The starting design is a 71-residue minibinder that lays two helices against a mostly helical stretch of its target, a NodB homology domain-containing protein from Oceanidesulfovibrio marinus. All the structures and outcomes described here come from computation, and none has been checked by experiment.

Target sequence: MPTVILMYHRLSREQAQPYAVPVPAFTRHMRMLAASGAAVVSLDAASGMTKAARRSRHLQVCLTFDDGCEDFYTLAAPILSDHGFTAAVFMTTAFIGKTAPFDGADTTFLSRSMLQELHAAGFAIQSHTATHQDLTTLSPDALMQEMSGSRSMLEDILGAPVHHVAYPYGRYNENVVQAAAGAGYRYGYCAGHCPSGPYTTARMAVRGGDSPLAFSLKMKGIAGSLRSLKCTLRDRVFREPAS

Starting design: SKEEIKKKIKKEEREIRKELPEAAKEIMKKMPKRGKKMSKKKLKIAKKMLKMIVKIVKLLAKEVKELLKEN

The two are predicted to dock like this:
Amino acid sequence: MPTVILMYHRLSREQAQPYAVPVPAFTRHMRMLAASGAAVVSLDAASGMTKAARRSRHLQVCLTFDDGCEDFYTLAAPILSDHGFTAAVFMTTAFIGKTAPFDGADTTFLSRSMLQELHAAGFAIQSHTATHQDLTTLSPDALMQEMSGSRSMLEDILGAPVHHVAYPYGRYNENVVQAAAGAGYRYGYCAGHCPSGPYTTARMAVRGGDSPLAFSLKMKGIAGSLRSLKCTLRDRVFREPAS
Amino acid sequence: SKEEIKKKIKKEEREIRKELPEAAKEIMKKMPKRGKKMSKKKLKIAKKMLKMIVKIVKLLAKEVKELLKEN
């Protein structure tokens, strides 16, 4: 069974938004995962950095949350803990402990102490770069600052290695991949539909408006299989080369 | 409500079911017909894609049935 990596951003108490899953929906998602018998696995296992993510007859699901909004601590973590589930948070390190405009709303981000508490509780805290810029627009020096600076800050806070980075907006190019590798990350995460290597690991986005059917198809890898089918058709498996 | 959720599930199932026959038609249109042979690699990929479509149809039907039964 393949491992499915789900990409959440934030939760909201009741109102669905494109990047905010309401608590009742998130609660239903966790109940659906538990009822399915899926194994909720760590990011290290899902990436293959550890050997735990292999020939399982059960579906394996990894839960990831981007940006590092405080609602992970206040809303998501309690629900996850009720199920004994782990997850990974990709933290935007320049925003640690701040309240700032973000994606059209005032947003409070995880504090240093919240990150340490989450880490001690078994959640993975990983990098979402420093400033949440579109990395494809940055010079190689600015890319290295984003990658190395965020890694170093998190390692100082956690006292533990940080090997994973998720790219803001899911956007990457060759320079971004090279910067992630050069900064010492082992895995990079996007929202792409055609994975091409360890620094371009695709994730399946979970949206606030997803129905129970949409979520079921995503968590079971069916939506991912459909996306892979569309990519293969688009990427010219059946086109004649211009040769 | 439960009835509104069931309607949404049924609507979404129909939308996905429309996509799958179109993908299968696209694969079949691109298979060689007039004395031109598709490479063994391309043929293997085409067969895998068609099998995947059949699998998705079966899994979709199963998931819809389970979701409608639970509610």

The binder's second helix supplies most of the contacts, running along a largely hydrophobic strip of the target from P212 to F238, while its first helix touches the same strip at intervals. Each trial makes one or more replacements in the running best, which at first is the starting design. Replaced residues always belong to the binder.

Trial 1 makes the replacement K42E in the second helix, and predicted binding is weaker. K42 forms a hydrogen bond to the backbone of the target's R239, and with glutamate there the binder has no reliable placement. The replacement both removes a hydrogen-bond donor and reverses a charge, so the cause is uncertain. K42 stays.

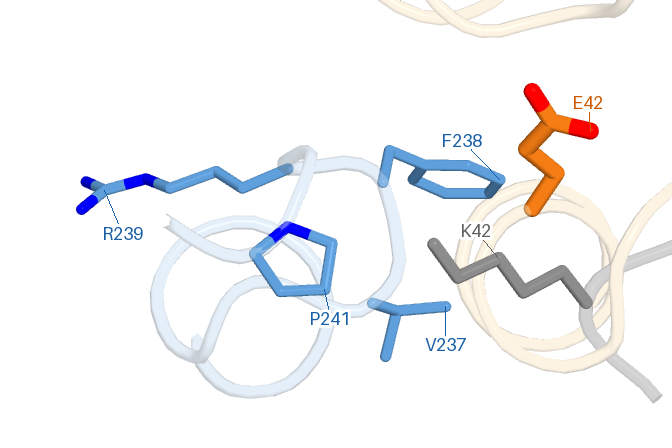
K42E overlaid on the earlier pose near the target's V237, F238 and R239, with the old side chain in gray, the new one in orange and target residues in blue. Here and below, any dashes link polar atoms that lie close in one sampled model; the discussion ignores those that don't recur across predictions.

Trial 2 tries E63R, farther along that helix, and the variant is predicted to bind more weakly. E63 hydrogen-bonds to the target's S216 and lies against its K220, forming a salt bridge. Arginine would bring a positive charge up to that lysine, which may be why the variant cannot be positioned with confidence. The starting design remains the running best.

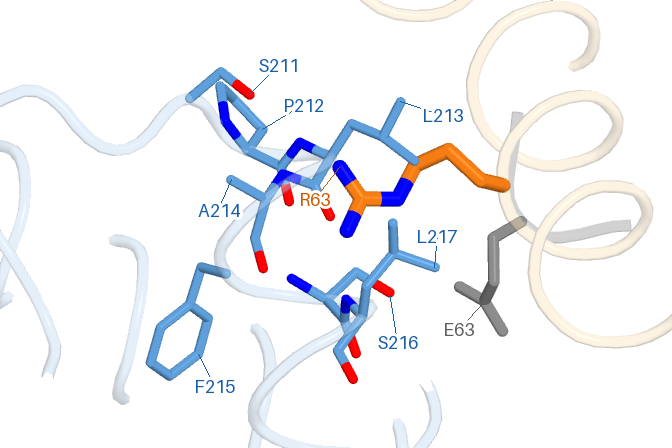
E63R overlaid on the earlier pose, with the target's P212, L213, S216 and L217.

Trial 3 combines I45L and E70A, both in the second helix, and predicted binding is stronger. Leucine rests on the target's V237, as isoleucine did, and position 70 has no lasting contact before or after. The contacts therefore don't explain the gain. Leucine and alanine both suit helices well, which could help, but neither replacement can be credited alone. Both are carried forward.

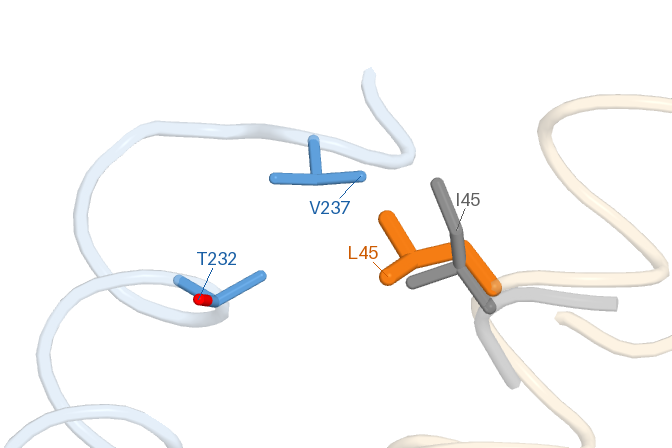
I45L beside the target's T232 and V237.

Trial 4, I56V, gives weaker predicted binding. In the middle of the second helix, I56 touches the target's S225 and L226, whereas valine, a carbon shorter, reaches only L226. Contacts shift elsewhere too: the binder's A46 loses the target's F238 and M52 loses S225, although others appear, such as L45 against R236. The smaller side chain probably fills this spot less well, and I56 is retained.

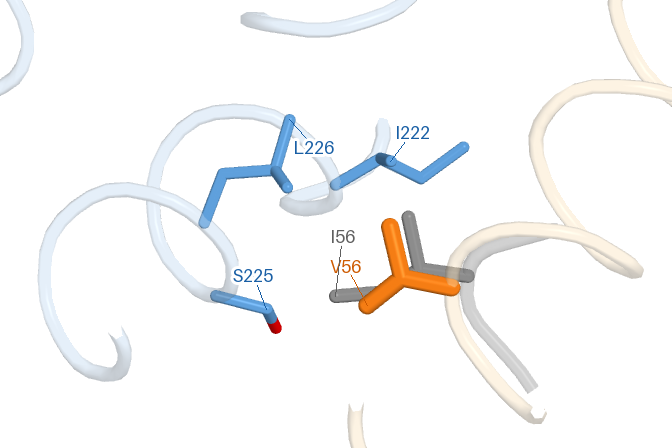
I56V with the target's I222, S225 and L226.

With A46Y in trial 5, the design is predicted to bind more tightly. The alanine touches the target's F238, while the tyrosine settles against V237. Around it, the binder's K30 moves from F238 to V237, E26 picks up F238 and L45 gains R236, while K42 gives up its hydrogen bond. A broad aromatic ring plausibly covers this end of the strip better than a methyl group can. Y46 joins the running best.

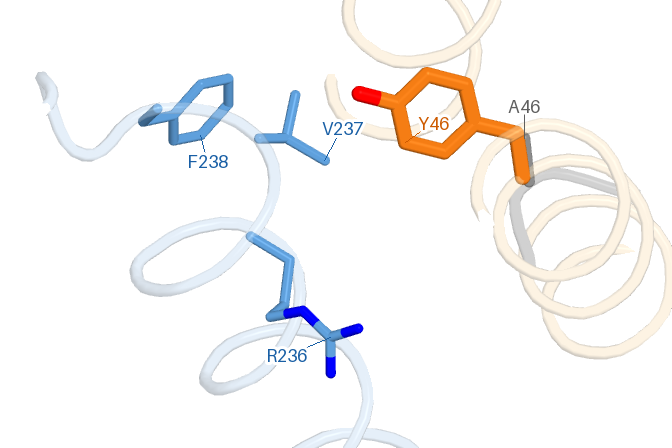
A46Y next to the target's R236, V237 and F238.

Trial 6 makes the replacement I56A, and predicted binding is much weaker. Like valine, alanine keeps the target's L226 and loses S225, but it removes more hydrophobic bulk. The larger penalty fits the idea that this position needs enough side chain to fill the space between binder and target. Isoleucine stays.

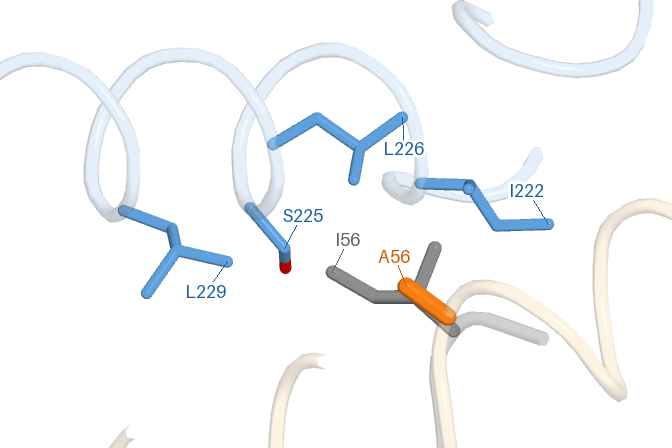
I56A among the target's I222, S225, L226 and L229.

Trial 7 tests E63A, which is predicted to bind far more weakly. In the running best, E63 touches the target's L217 as well as bonding to S216 and K220. Alanine can make neither the hydrogen bond nor the salt bridge, and no dependable binding arrangement emerges. Since alanine adds no positive charge, losing the glutamate's own interactions appears to be costly in itself. The replacement is dropped.

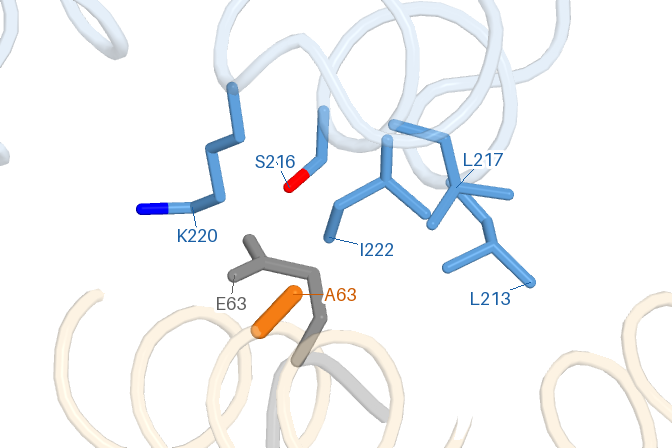
E63A with the target's S216, L217 and K220.

Trial 8 pairs E26S in the first helix with E63R in the second, and predicted binding is much weaker. E26 had been lying against the target's F238, and E63 had been holding S216 and K220. The variant's position on the target is uncertain. E63R was already unfavorable alone, so this says little about serine at 26, and neither replacement is kept.

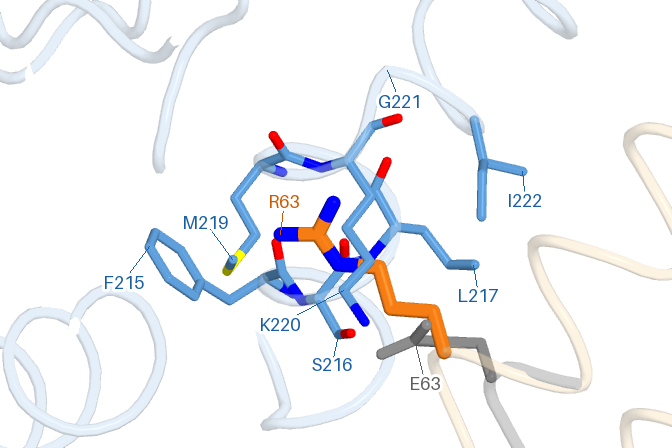
E63R overlaid on the earlier pose, near the target's S216, L217, K220 and I222.

In trial 9, Y46L leads to weaker predicted binding. Leucine still meets the target's V237, and the binder's K30 even regains F238, so the contact partners alone don't account for the decline. Tyrosine has now outperformed both alanine and leucine, suggesting that the size or flat shape of its ring matters. Y46 remains.

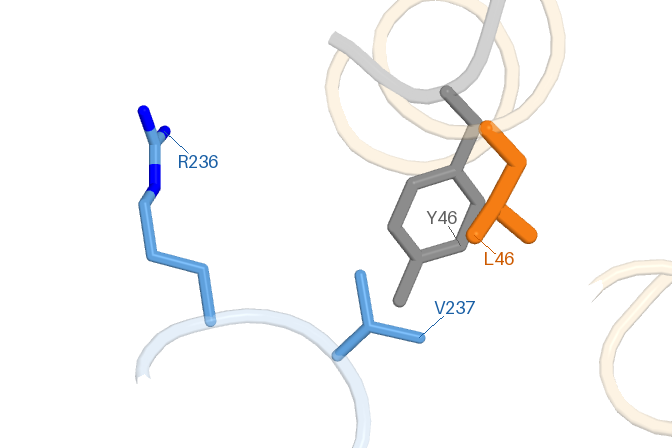
Y46L beside the target's R236 and V237.

Trial 10 puts A23I into the first helix, and the result is predicted to bind more tightly. The alanine only grazes the target's L233, whereas isoleucine reaches L229 and K230, a lysine whose long carbon chain offers some hydrophobic surface. The binder's E26 loses F238, I27 loses L233 and M49 loses V237, but a longer reach from position 23 seems to outweigh those losses. This becomes the running best.

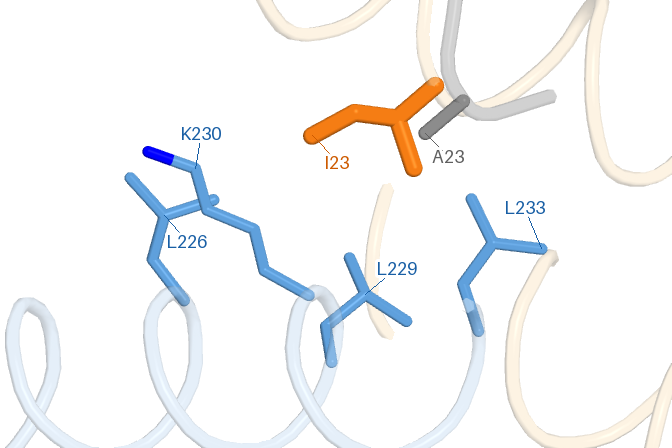
A23I facing the target's L226, L229, K230 and L233.

Trial 11 brings M49L and L60I together in the second helix, and predicted binding is about the same. Position 49 keeps the target's L229 and T232 but loses L233, and position 60 keeps L217 but loses L213. Other contacts shift in both directions, with the binder's I27 returning to L233 and I56 leaving L226. These hydrophobic replacements seem to be tolerated as a pair, but they are not adopted.

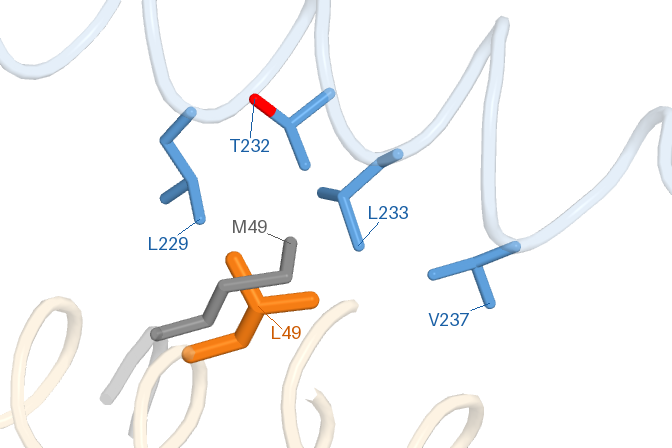
M49L with the target's L229, T232, L233 and V237.

Trial 12 applies E63A to the current running best, and predicted binding is far weaker. The glutamate's bonds to the target's S216 and K220 are again impossible with alanine, and the binder cannot be placed reliably. The added bulk at position 23 evidently does not compensate, so E63 stays.

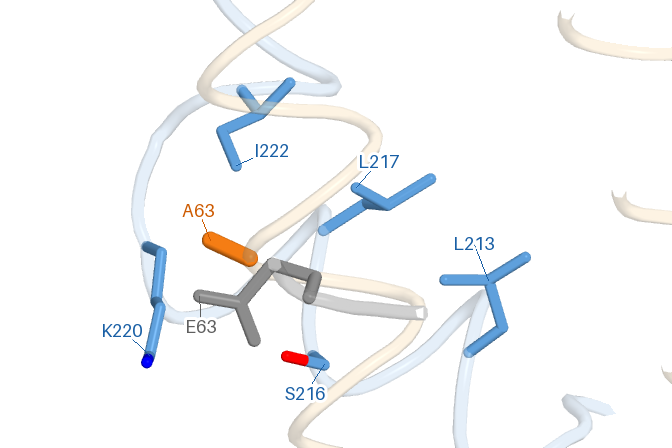
E63A overlaid on the earlier pose, with the target's S216, K220 and I222.

Trial 13 combines E26K with E63M, and the variant is predicted to bind much more weakly. Beforehand, E26 touches the target's L233 while E63 engages S216 and K220. Afterward there is no trustworthy pose to inspect. Methionine offers length without a negative charge, so the outcome is consistent with a need for the carboxylate, though the charge reversal at 26 could also contribute. Both are discarded.

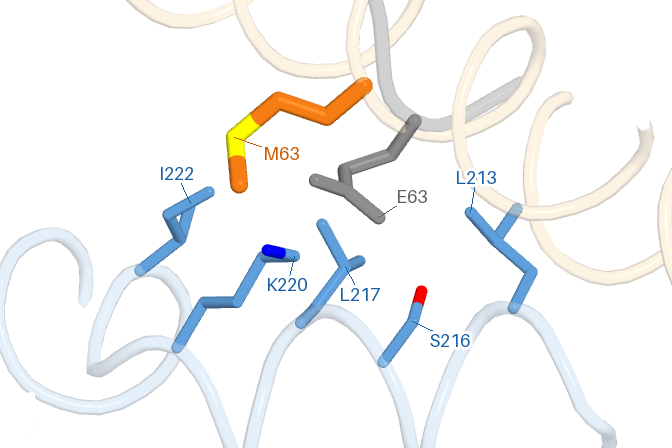
E63M near the target's S216, L217 and K220.

Trial 14 makes the replacement I23Q, and predicted binding is stronger. Where isoleucine touches the target's L229 and K230, glutamine lies against L233 and F238. Its binder neighbors E26 and I27 recover F238 and L233, respectively. Earlier in the helix, E12 gains L213, while K8 and I9 lose their contacts and E19 loses its salt bridge to K230. Both replacements at 23 outreach alanine, and the more flexible glutamine may let the helix sit better against L233 and F238. Q23 is carried forward.

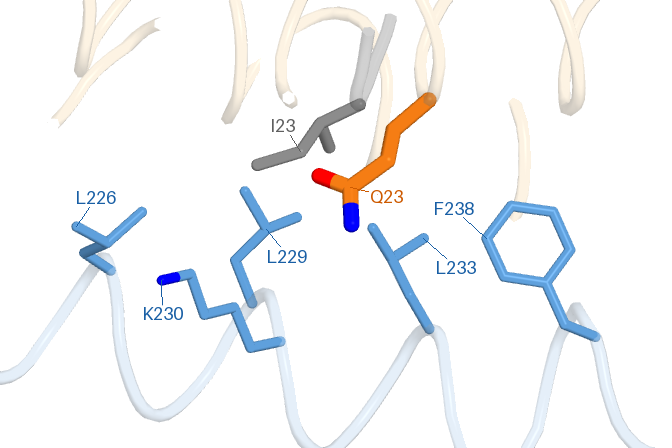
I23Q with the target's L229, K230, L233 and F238.

Trial 15 returns to K42E, which gives much weaker predicted binding. This time neither lysine nor glutamate has a persistent contact with the target, so a lost hydrogen bond cannot be the explanation. The binder's nearby L45 and Y46 both lose the target's V237, and I56 loses L229. The effect looks indirect, perhaps a change in how the second helix sits, but its origin is unclear. K42 is kept.

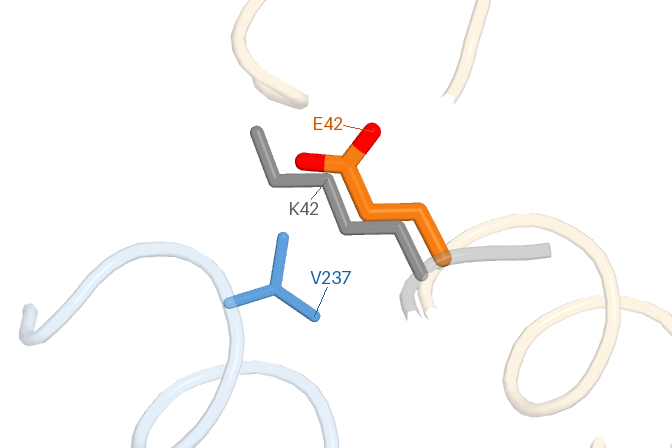
K42E near the target's V237, with the old binder overlaid on the new pose.

Trial 16 tests E63A alongside Q23, and the design is predicted to bind far more weakly. Here E63 nestles against the target's L217 and I222 while bonding to S216 and K220. With alanine, the pose is once more unresolved, supporting the view that this glutamate anchors the helix. The running best is unchanged.

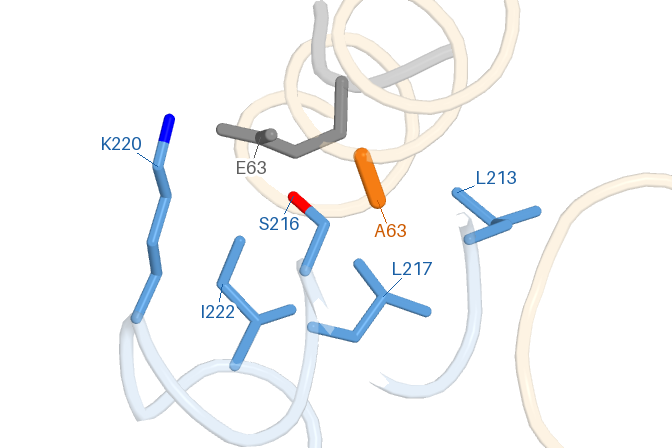
E63A overlaid on the earlier pose, among the target's S216, L217, K220 and I222.

Trial 17, K62A, leaves predicted binding essentially unchanged. Although it is next to E63 in the second helix, position 62 makes no sustained contact with the target as either lysine or alanine, which probably explains the indifference. The replacement is not carried forward.

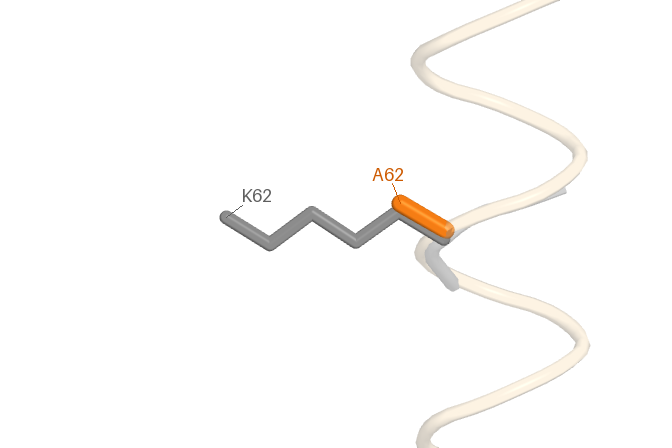
K62A, with no target residue close enough to be drawn.

The best design overall is the one from trial 14. It differs from the start by A23Q, I45L, A46Y and E70A, has a confidently modelled interface, and is predicted to bind much more tightly.

Final design: SKEEIKKKIKKEEREIRKELPEQAKEIMKKMPKRGKKMSKKKLKLYKKMLKMIVKIVKLLAKEVKELLKAN

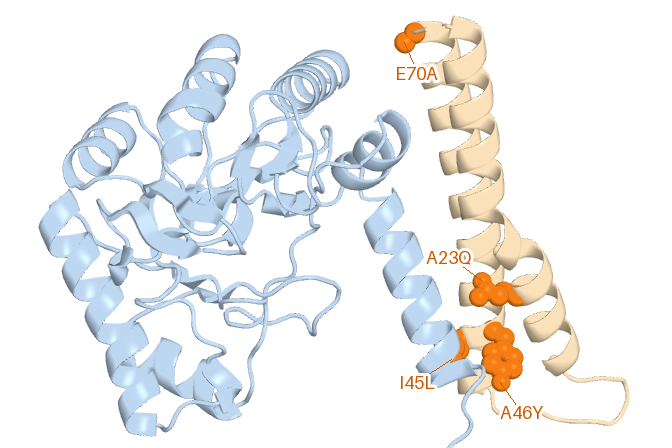
The whole final complex, with the target in pale blue, the binder in pale orange and side chains that differ from the start as orange spheres.

For this target, the predictions favor a long hydrophobic face with a polar anchor. The anchor is the binder's E63, bonded to the target's S216 and K220, with E66 also pairing with K220. In the middle, position 56 does best as isoleucine against the target's S225, L226 and L229. It belongs to a hydrophobic row that includes the binder's M49, M52, I53, L59, L60, V64 and L67, of which only 49 and 60 were varied. At the far end, the predictions favor tyrosine at 46 against the target's V237, next to L45, and a side chain with reach at 23, where glutamine against L233 and F238 does best. They weigh against removing the glutamate at 63, shrinking 56, trading the ring at 46 for leucine, and putting glutamate at 42, even when the lysine there makes no steady contact.